Changing a nanobody against Migration and invasion enhancer 1

The target is Migration and invasion enhancer 1 from Pancrustacea: MTKVDVEYCGVCNYKRKCQELAQTVKSLCPDIDVHCHQGRRGSFEVTINDTLVHSKLQSMAFPDFQDVAQTVKDVDDGKKSPTSVSQQPITDCNLM

The starting nanobody, numbered sequentially along the chain: QVQLVESGGGSVQAGGSLRLSCAASGVTSSIIFMGWFRQAPGKQREFVAAILVSDGRPYYADSVKGRFTITRDNAKNTMYLQMDSLKPEDTAVYYCNAEDDDDDDYYYNYWGQGTQVTVSS

Folding the sequences together gives this model.
Amino acid sequence: MTKVDVEYCGVCNYKRKCQELAQTVKSLCPDIDVHCHQGRRGSFEVTINDTLVHSKLQSMAFPDFQDVAQTVKDVDDGKKSPTSVSQQPITDCNLM
Amino acid sequence: QVQLVESGGGSVQAGGSLRLSCAASGVTSSIIFMGWFRQAPGKQREFVAAILVSDGRPYYADSVKGRFTITRDNAKNTMYLQMDSLKPEDTAVYYCNAEDDDDDDYYYNYWGQGTQVTVSS
């Protein structure tokens, strides 16, 4: 079973981002749980089967959640190995 | 309220150097990252360099590693970007940025007004 883990910064309020990602993955892959766990400050680090596919610490951006979900689906279907996902665009607007 | 003011932009020949400064006010312990992004005409804003405020660890985009150095003077609340070995593709408006985690259900990014860097071949 495909394993999806996210290390996130709790004090940064990134838990809600992880929950949103988990819901996005669940909508495409109903049997796949995303395991969100608190870790390093500034982190939002996504792994699929222990392969790092996105790092906020390196990109300063969140991943594209739909691309994560599609990558999880393709890996779970046996179509590909985990690969880096695209990132959300960096804009001058706050997210709310 | 975080306020950011950039300075130090200008025109240089390829291979030259510039040092950008960002004077910050209103910075609180909730700020996660302080750094620099840039935007060339017709392109999306892109990450350049940042410091994780809690421990001072720097992070760089691959395109600038080894050429740019980010530093922060905590006593002056000023952040610097030393840009060496400049290339024409570094031409952009450079924005100082602070990422805050202090709001309820979302995060904020604070931005300066930008400073132009132009690198001629």

All structures and outcomes below are computed predictions, and none has been measured in the laboratory.

1. The first mutant combines Ile32Tyr, Phe33Glu, Asp105Glu and Tyr108Glu. In the parent, here the starting nanobody, Ile32 rests on target Cys12, Phe33 on Gly42 and Met60, and Tyr108 on Asn94, while Asp105 forms a salt bridge with Arg16. After these changes, the binder is predicted to hold the target far more loosely. No reliable pose emerges. Replacing two contacting rings with charges may be costly, but no single change can be blamed.

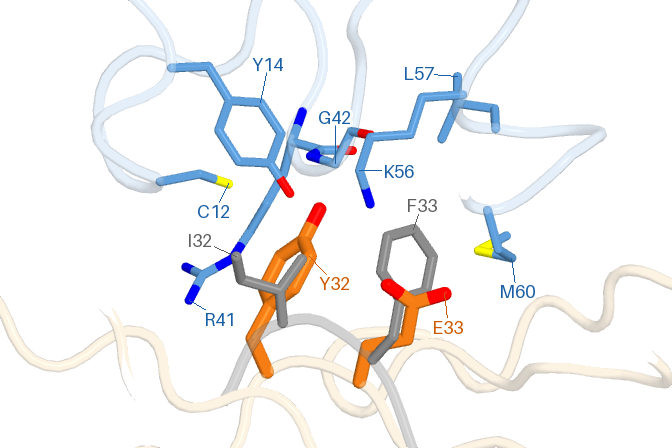
Phe33Glu and Ile32Tyr near target Cys12, Gly42 and Met60, with old side chains gray, new ones orange and target residues blue. The close-ups each come from a single predicted structure, whose polar contacts are dashed; the text counts only contacts that most of the models share.

2. Next come Tyr59Trp, Asp101Ser, Asp105His and Tyr106Asp. The old residues touch, respectively, target Leu57 and Met60, Cys12, Arg16, and Met96. The mutant is expected to show a large loss in affinity relative to the parent. Its placement is uncertain; giving up the acid that pairs with Arg16 is one possible cause.

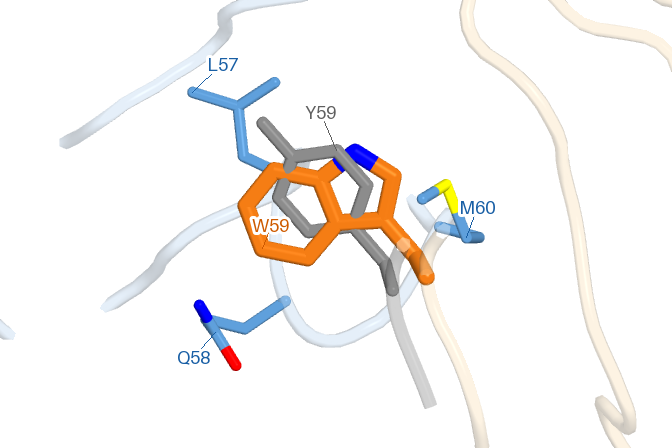
Tyr59Trp beside target Leu57, Gln58 and Met60.

3. Ile32Met and Tyr108Ser alter the side chains lying against target Cys12 and Asn94. Taken together, they appear in the model to disfavor binding strongly. The complex cannot be placed with confidence, so either the more flexible methionine or the missing ring could be responsible.

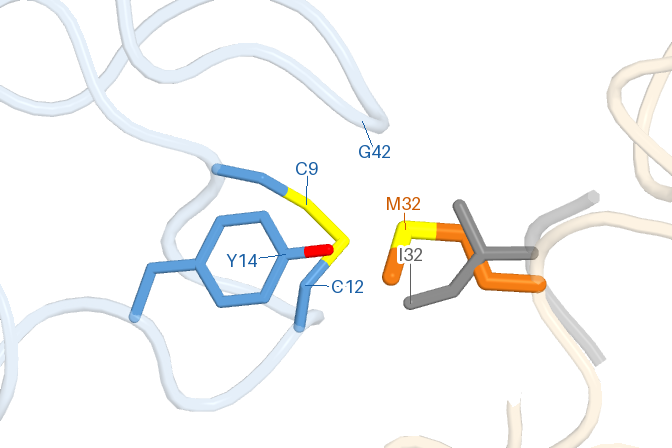
Ile32Met near target Cys9, Cys12 and Tyr14.

4. This mutant carries Ile32Leu, Phe33Met, Asp103Gly and Asp104Arg. Ile32 meets target Cys12 and Phe33 meets Gly42 and Met60; Asp103 grazes Asn13 and Arg16, and Asp104 has a backbone hydrogen bond with Arg16. The binder is now predicted to bind more readily, and becomes the parent. In a shifted pose, Leu32 reaches target Cys12 and Arg41, Met33 lies on Leu57 and Met60, Gly103 hydrogen-bonds through its backbone to Asn13, and Arg104 makes little contact. CDR3 also gains backbone pairing with target Asn94 and Met96 while losing other contacts to Asn94. The benefit may come from this resettling, and belongs to the set as a whole.

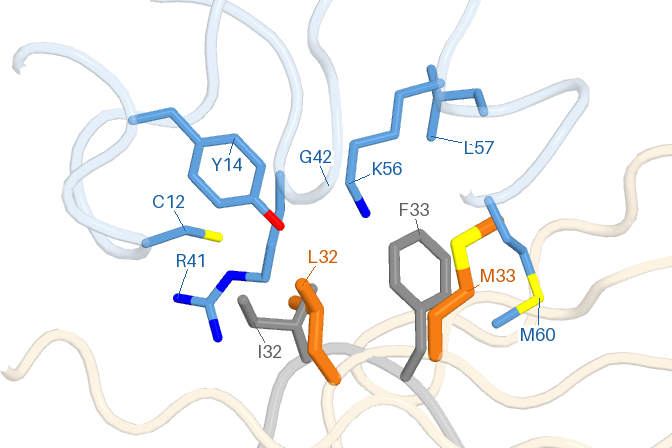
Phe33Met and Ile32Leu among target Cys12, Arg41, Leu57 and Met60.

5. Leu52Val shortens a CDR2 side chain that leans on target Arg41. With it in place, the modelled binder engages the target better than the parent does, and the change is kept. Val52 still touches Arg41, so the contacts do not explain the gain. Branching close to the backbone may suit this position.

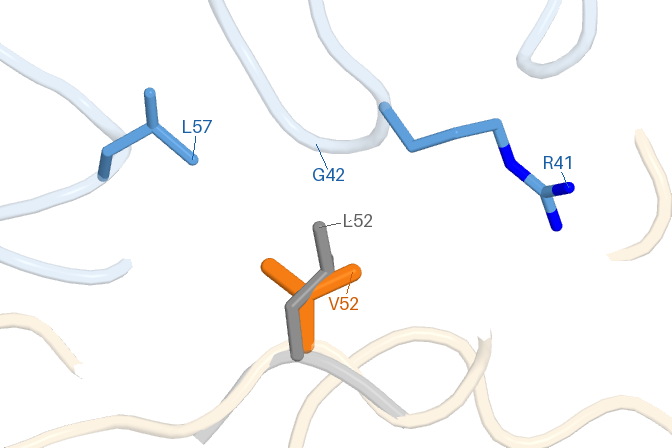
Leu52Val beside target Arg41, Gly42 and Leu57.

6. Gly35Leu, Tyr106Asp, Tyr107Phe and Asn109Gly enter together. Gly35 brushes target Met60, and Tyr106 lies on Cys93 and Leu95. Tyr107 touches Phe62, Asn94 and Met96, with backbone bonds to Asn94, while Asn109 contacts Ile90 and hydrogen-bonds to the backbone of Thr91 and Asp92. The predicted hold on the target is much looser, with no dependable pose. Crowding at position 35 or a weaker CDR3 grip on the target's C-terminal stretch could each contribute.

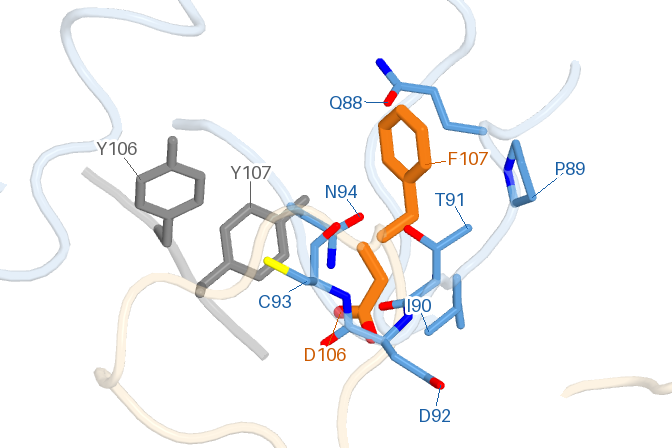
Tyr107Phe and Tyr106Asp, overlaid on the parent's pose, near target Ile90 to Asn94.

7. Tyr59Asn replaces a ring resting on target Leu57 and Gln58, and Gly103Tyr adds one where the binder skims Val11, Cys12 and Asn13. Computed affinity falls far below the parent's. Asn59 keeps both neighbors and hydrogen-bonds to the Leu57 backbone, but Tyr103 finds no lasting partner. Binder Arg57 ends up near the like charge of target Arg40, and bonds to target Tyr14 and Thr91 disappear. These costs probably outweigh the new bond.

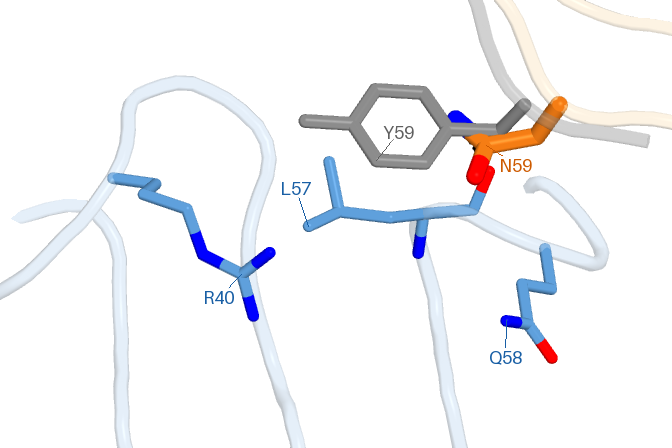
Tyr59Asn near target Arg40, Leu57 and Gln58.

8. Tyr59Trp enlarges the same ring on target Leu57 and Gln58, while Arg104Lys changes a residue that hardly reaches Asn13 and Met96. The pair appears to be strongly unfavorable for predicted binding, and no trustworthy pose results. Tryptophan's bulk is the likelier culprit, since position 104 contacts so little, though it is not tested alone.

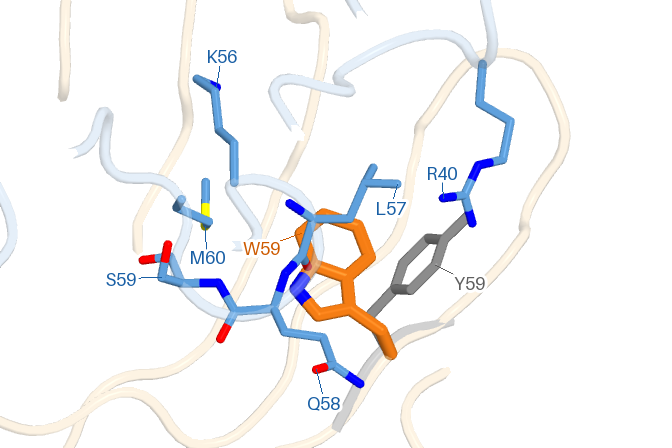
Tyr59Trp, overlaid on the parent's pose, beside target Leu57, Gln58 and Met60.

9. Ala50Leu extends a small CDR2 side chain that touches target Met60. The binder is now expected to bind more readily, and this mutant becomes the parent. Leu50 spans both Leu57 and Met60 of the target, probably filling hydrophobic space that alanine leaves empty. The pose adjusts: binder Leu32 gains target Tyr14 and Met33 gains Lys56, while Phe47 leaves Met60.

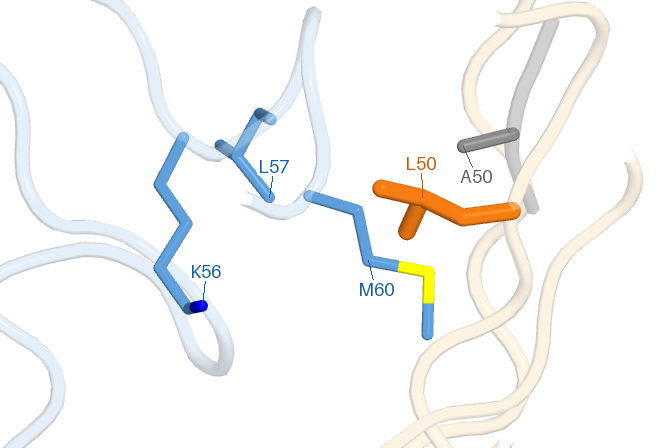
Ala50Leu beside target Lys56, Leu57 and Met60.

10. The changes here are Tyr59Val, Ala98Gly, Asp101Leu and Asp105Ile. Tyr59 sits on target Leu57, Ala98 grazes Met60, Asp101 grazes Cys12 and Asn13, and Asp105 pairs with Arg16. With all four in place, the target is predicted to be engaged far worse than by the parent. The pose is unresolved. Losing both the tyrosine ring and the salt bridge plausibly matters.

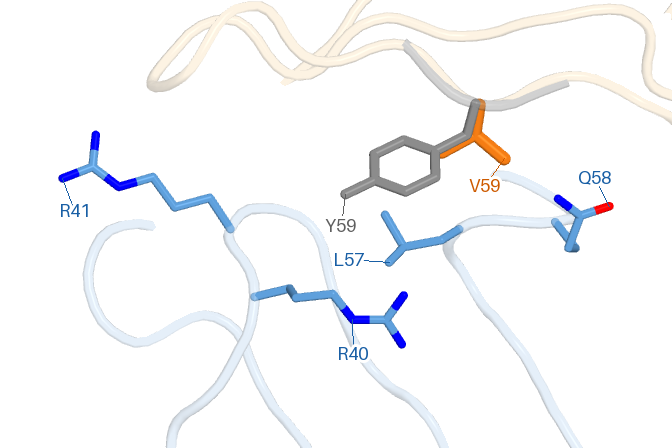
Tyr59Val, overlaid on the parent's pose, near target Arg40, Leu57 and Gln58.

11. Gly35Pro changes a residue that only just reaches target Met60. The modelled binder holds the target far more loosely and has no convincing pose. Proline restricts the backbone and adds bulk. Since the mutant containing Gly35Leu also fares badly, there may be little room for a side chain here.

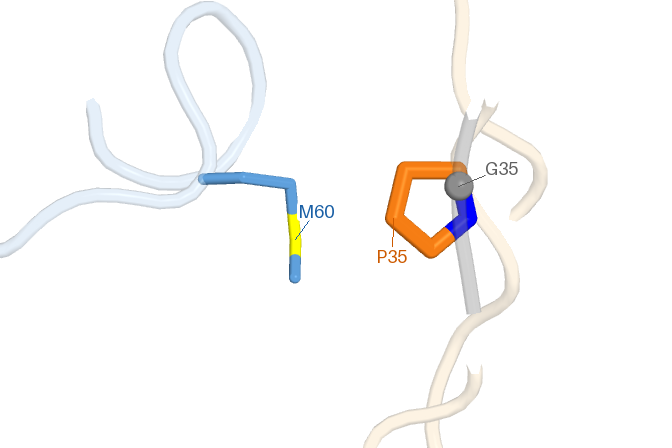
Gly35Pro next to target Met60.

12. Asn97Phe alters a contact with target Met60. Alongside it, Tyr107Ala removes a ring that touches Tyr14, Lys17 and Phe62 and hydrogen-bonds to the backbone of Cys12 and Asn13. A large loss in affinity is predicted, without a credible pose. Phenylalanine may crowd Met60, or alanine may leave a gap.

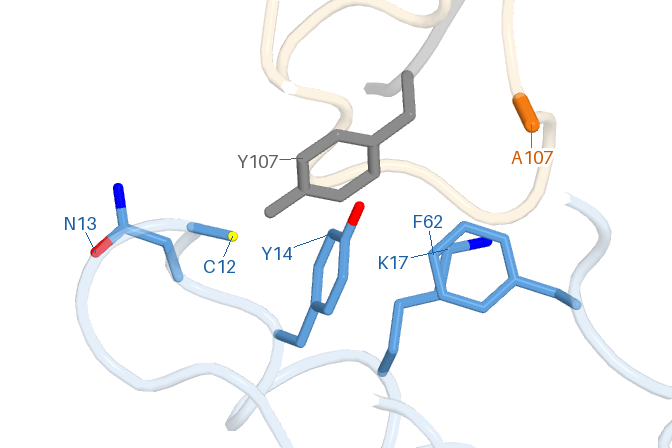
Tyr107Ala, overlaid on the parent's pose, near target Asn13, Tyr14, Lys17 and Phe62.

13. Ser54Gly changes a residue with a backbone hydrogen bond to target Arg41, and Tyr107Gln replaces the ring lying among Tyr14, Lys17 and Phe62. Together they appear to favor binding in the model, and both are carried forward. Gly54 barely reaches Arg41, and Gln107 keeps only Tyr14. However, binder Phe47 returns to target Met60 and Asp101 gains a hydrogen bond to Asn13. The benefit may be indirect, and evidently position 107 need not be aromatic.

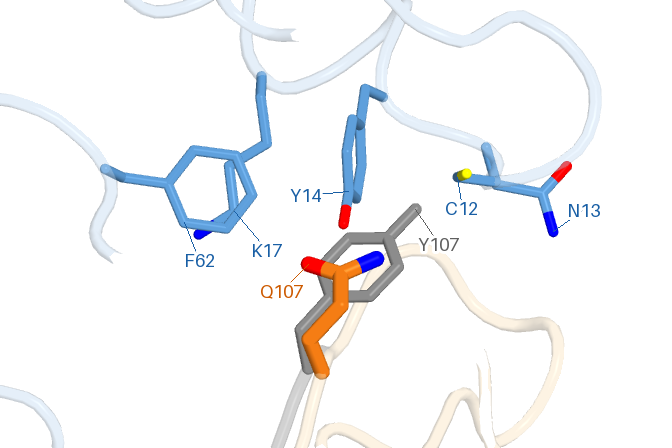
Tyr107Gln near target Asn13, Tyr14, Lys17 and Phe62.

14. Val52Ile adds one carbon to the side chain against target Arg41. The binder is predicted to bind about as before, so the parent stays. Ile52 retains Arg41, while binder Leu32 loses target Tyr14. Valine and isoleucine both branch close to the backbone, which may matter more here than length.

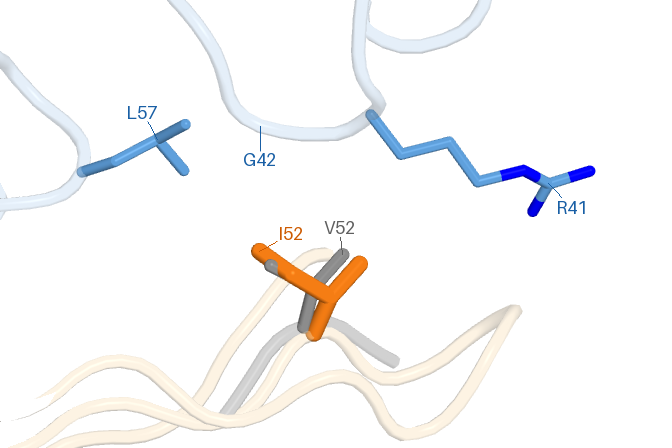
Val52Ile beside target Arg41, Gly42 and Leu57.

15. Asp101Arg reverses the charge of the residue hydrogen-bonded to target Asn13. With it in place, modelled engagement is far worse than the parent's. Arg101 merely brushes Cys12 and Asn13. Binder Asp105 also loses its packing on Arg16, Gln107 leaves Tyr14, and Trp111 loses a bond to the Ile90 backbone. A long cation probably fits poorly near the target's Arg16 and Lys17, unsettling CDR3.

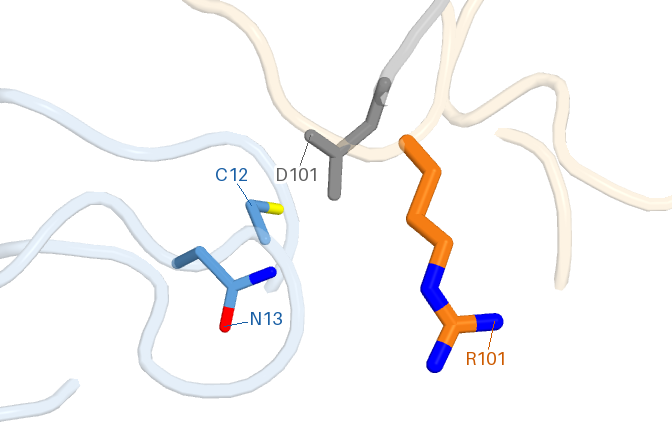
Asp101Arg near target Cys12 and Asn13.

16. Tyr59Glu puts an acid in place of the ring on target Leu57. The binder is expected to hold on far more loosely than the parent. Glu59 moves to target Arg40 and the pose shifts. Despite new contacts from binder Phe47 and Leu50, Met33 loses target Lys56 and Met60, and Phe37 loses Ile90. Tyrosine seems to help seat the binder on the hydrophobic patch, consistent with the poor showing of every mutant that replaces it.

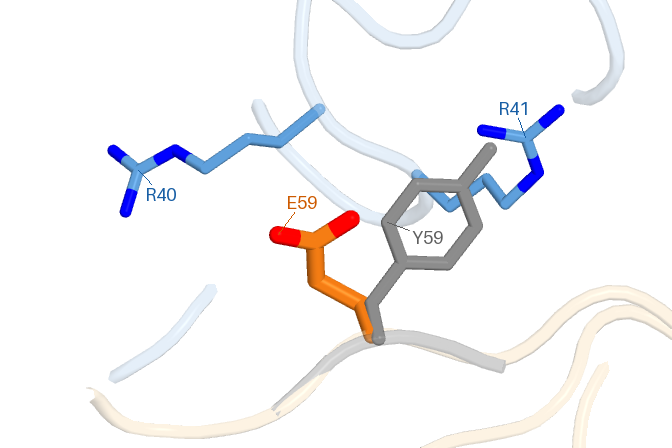
Tyr59Glu near target Arg40 and Arg41, with the parent overlaid on the mutant's pose.

17. Met33Leu and Asp55Gln change residues that touch, respectively, target Gly42, Lys56 and Met60, and target Arg41. Predicted affinity drops far below the parent's, and no firm pose is found. Branched leaucine may fit less well than flexible methionine, or removing an acid beside Arg41 may hurt; the two effects cannot be separated.

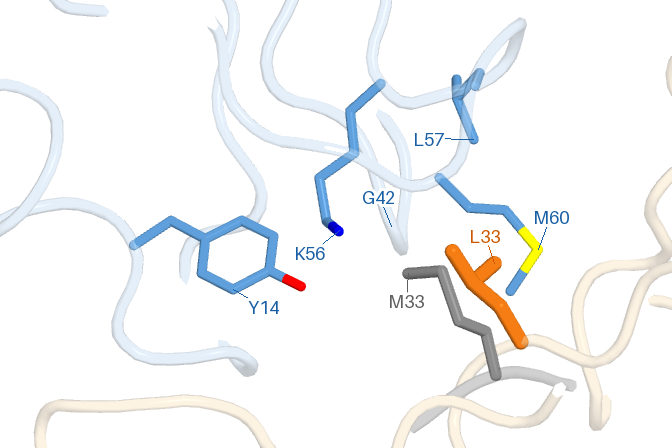
Met33Leu among target Gly42, Lys56 and Met60.

18. Leu32Ile restores the original residue at a position touching target Cys12 and Tyr14, while Tyr110Gly removes a ring from Cys93 and Asn94. The combination appears to disfavor binding in the model. Ile32 keeps only Cys12, and Gly110 has no stable contact. As the pose shifts, binder Asp101 trades its bond to target Asn13 for backbone pairing, and Tyr60 loses its bond to Gln58. Reduced packing at both changed positions is a likely cause.

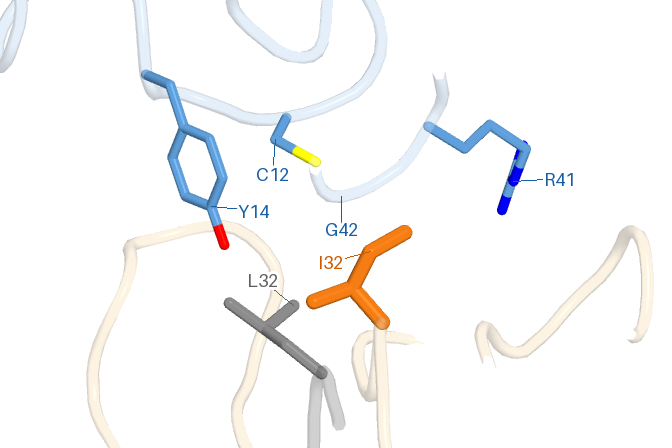
Leu32Ile near target Cys12, Tyr14 and Arg41.

The best design is mutant 13, which carries Ile32Leu, Phe33Met, Ala50Leu, Leu52Val, Ser54Gly, Asp103Gly, Asp104Arg and Tyr107Gln. It is predicted to bind far better than the start, with a confidently modelled interface.

Its sequence is: QVQLVESGGGSVQAGGSLRLSCAASGVTSSILMMGWFRQAPGKQREFVALIVVGDGRPYYADSVKGRFTITRDNAKNTMYLQMDSLKPEDTAVYYCNAEDDDGRDYQYNYWGQGTQVTVSS

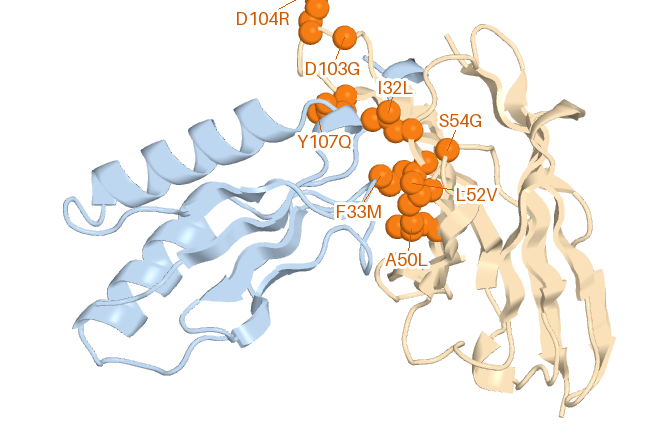
The final complex, with the target pale blue, the binder pale orange and side chains that differ from the start as orange spheres.

The predictions favor a binder that surrounds target Met60 and Leu57 with hydrophobic side chains: Met33, Phe37, Phe47, Leu50 and Tyr59. Binder Leu32 covers target Cys12 and Tyr14, and valine or isoleucine at 52 suits Arg41. Acids serve the polar part of the site, with binder Glu99 meeting target Lys56 and Tyr14, Asp101 meeting Asn13, and Asp105 meeting Arg16. Binder Tyr108, Asn109, Tyr110 and Trp111 hold the target's Ile90 to Asn94 stretch through packing and backbone hydrogen bonds.

The clearest things to avoid, each tested alone, are proline at binder position 35, glutamate at 59 and arginine at 101. With less certainty, because the evidence comes from combined changes, the predictions also favor keeping Asp105 and the tyrosines at 106, 108 and 110.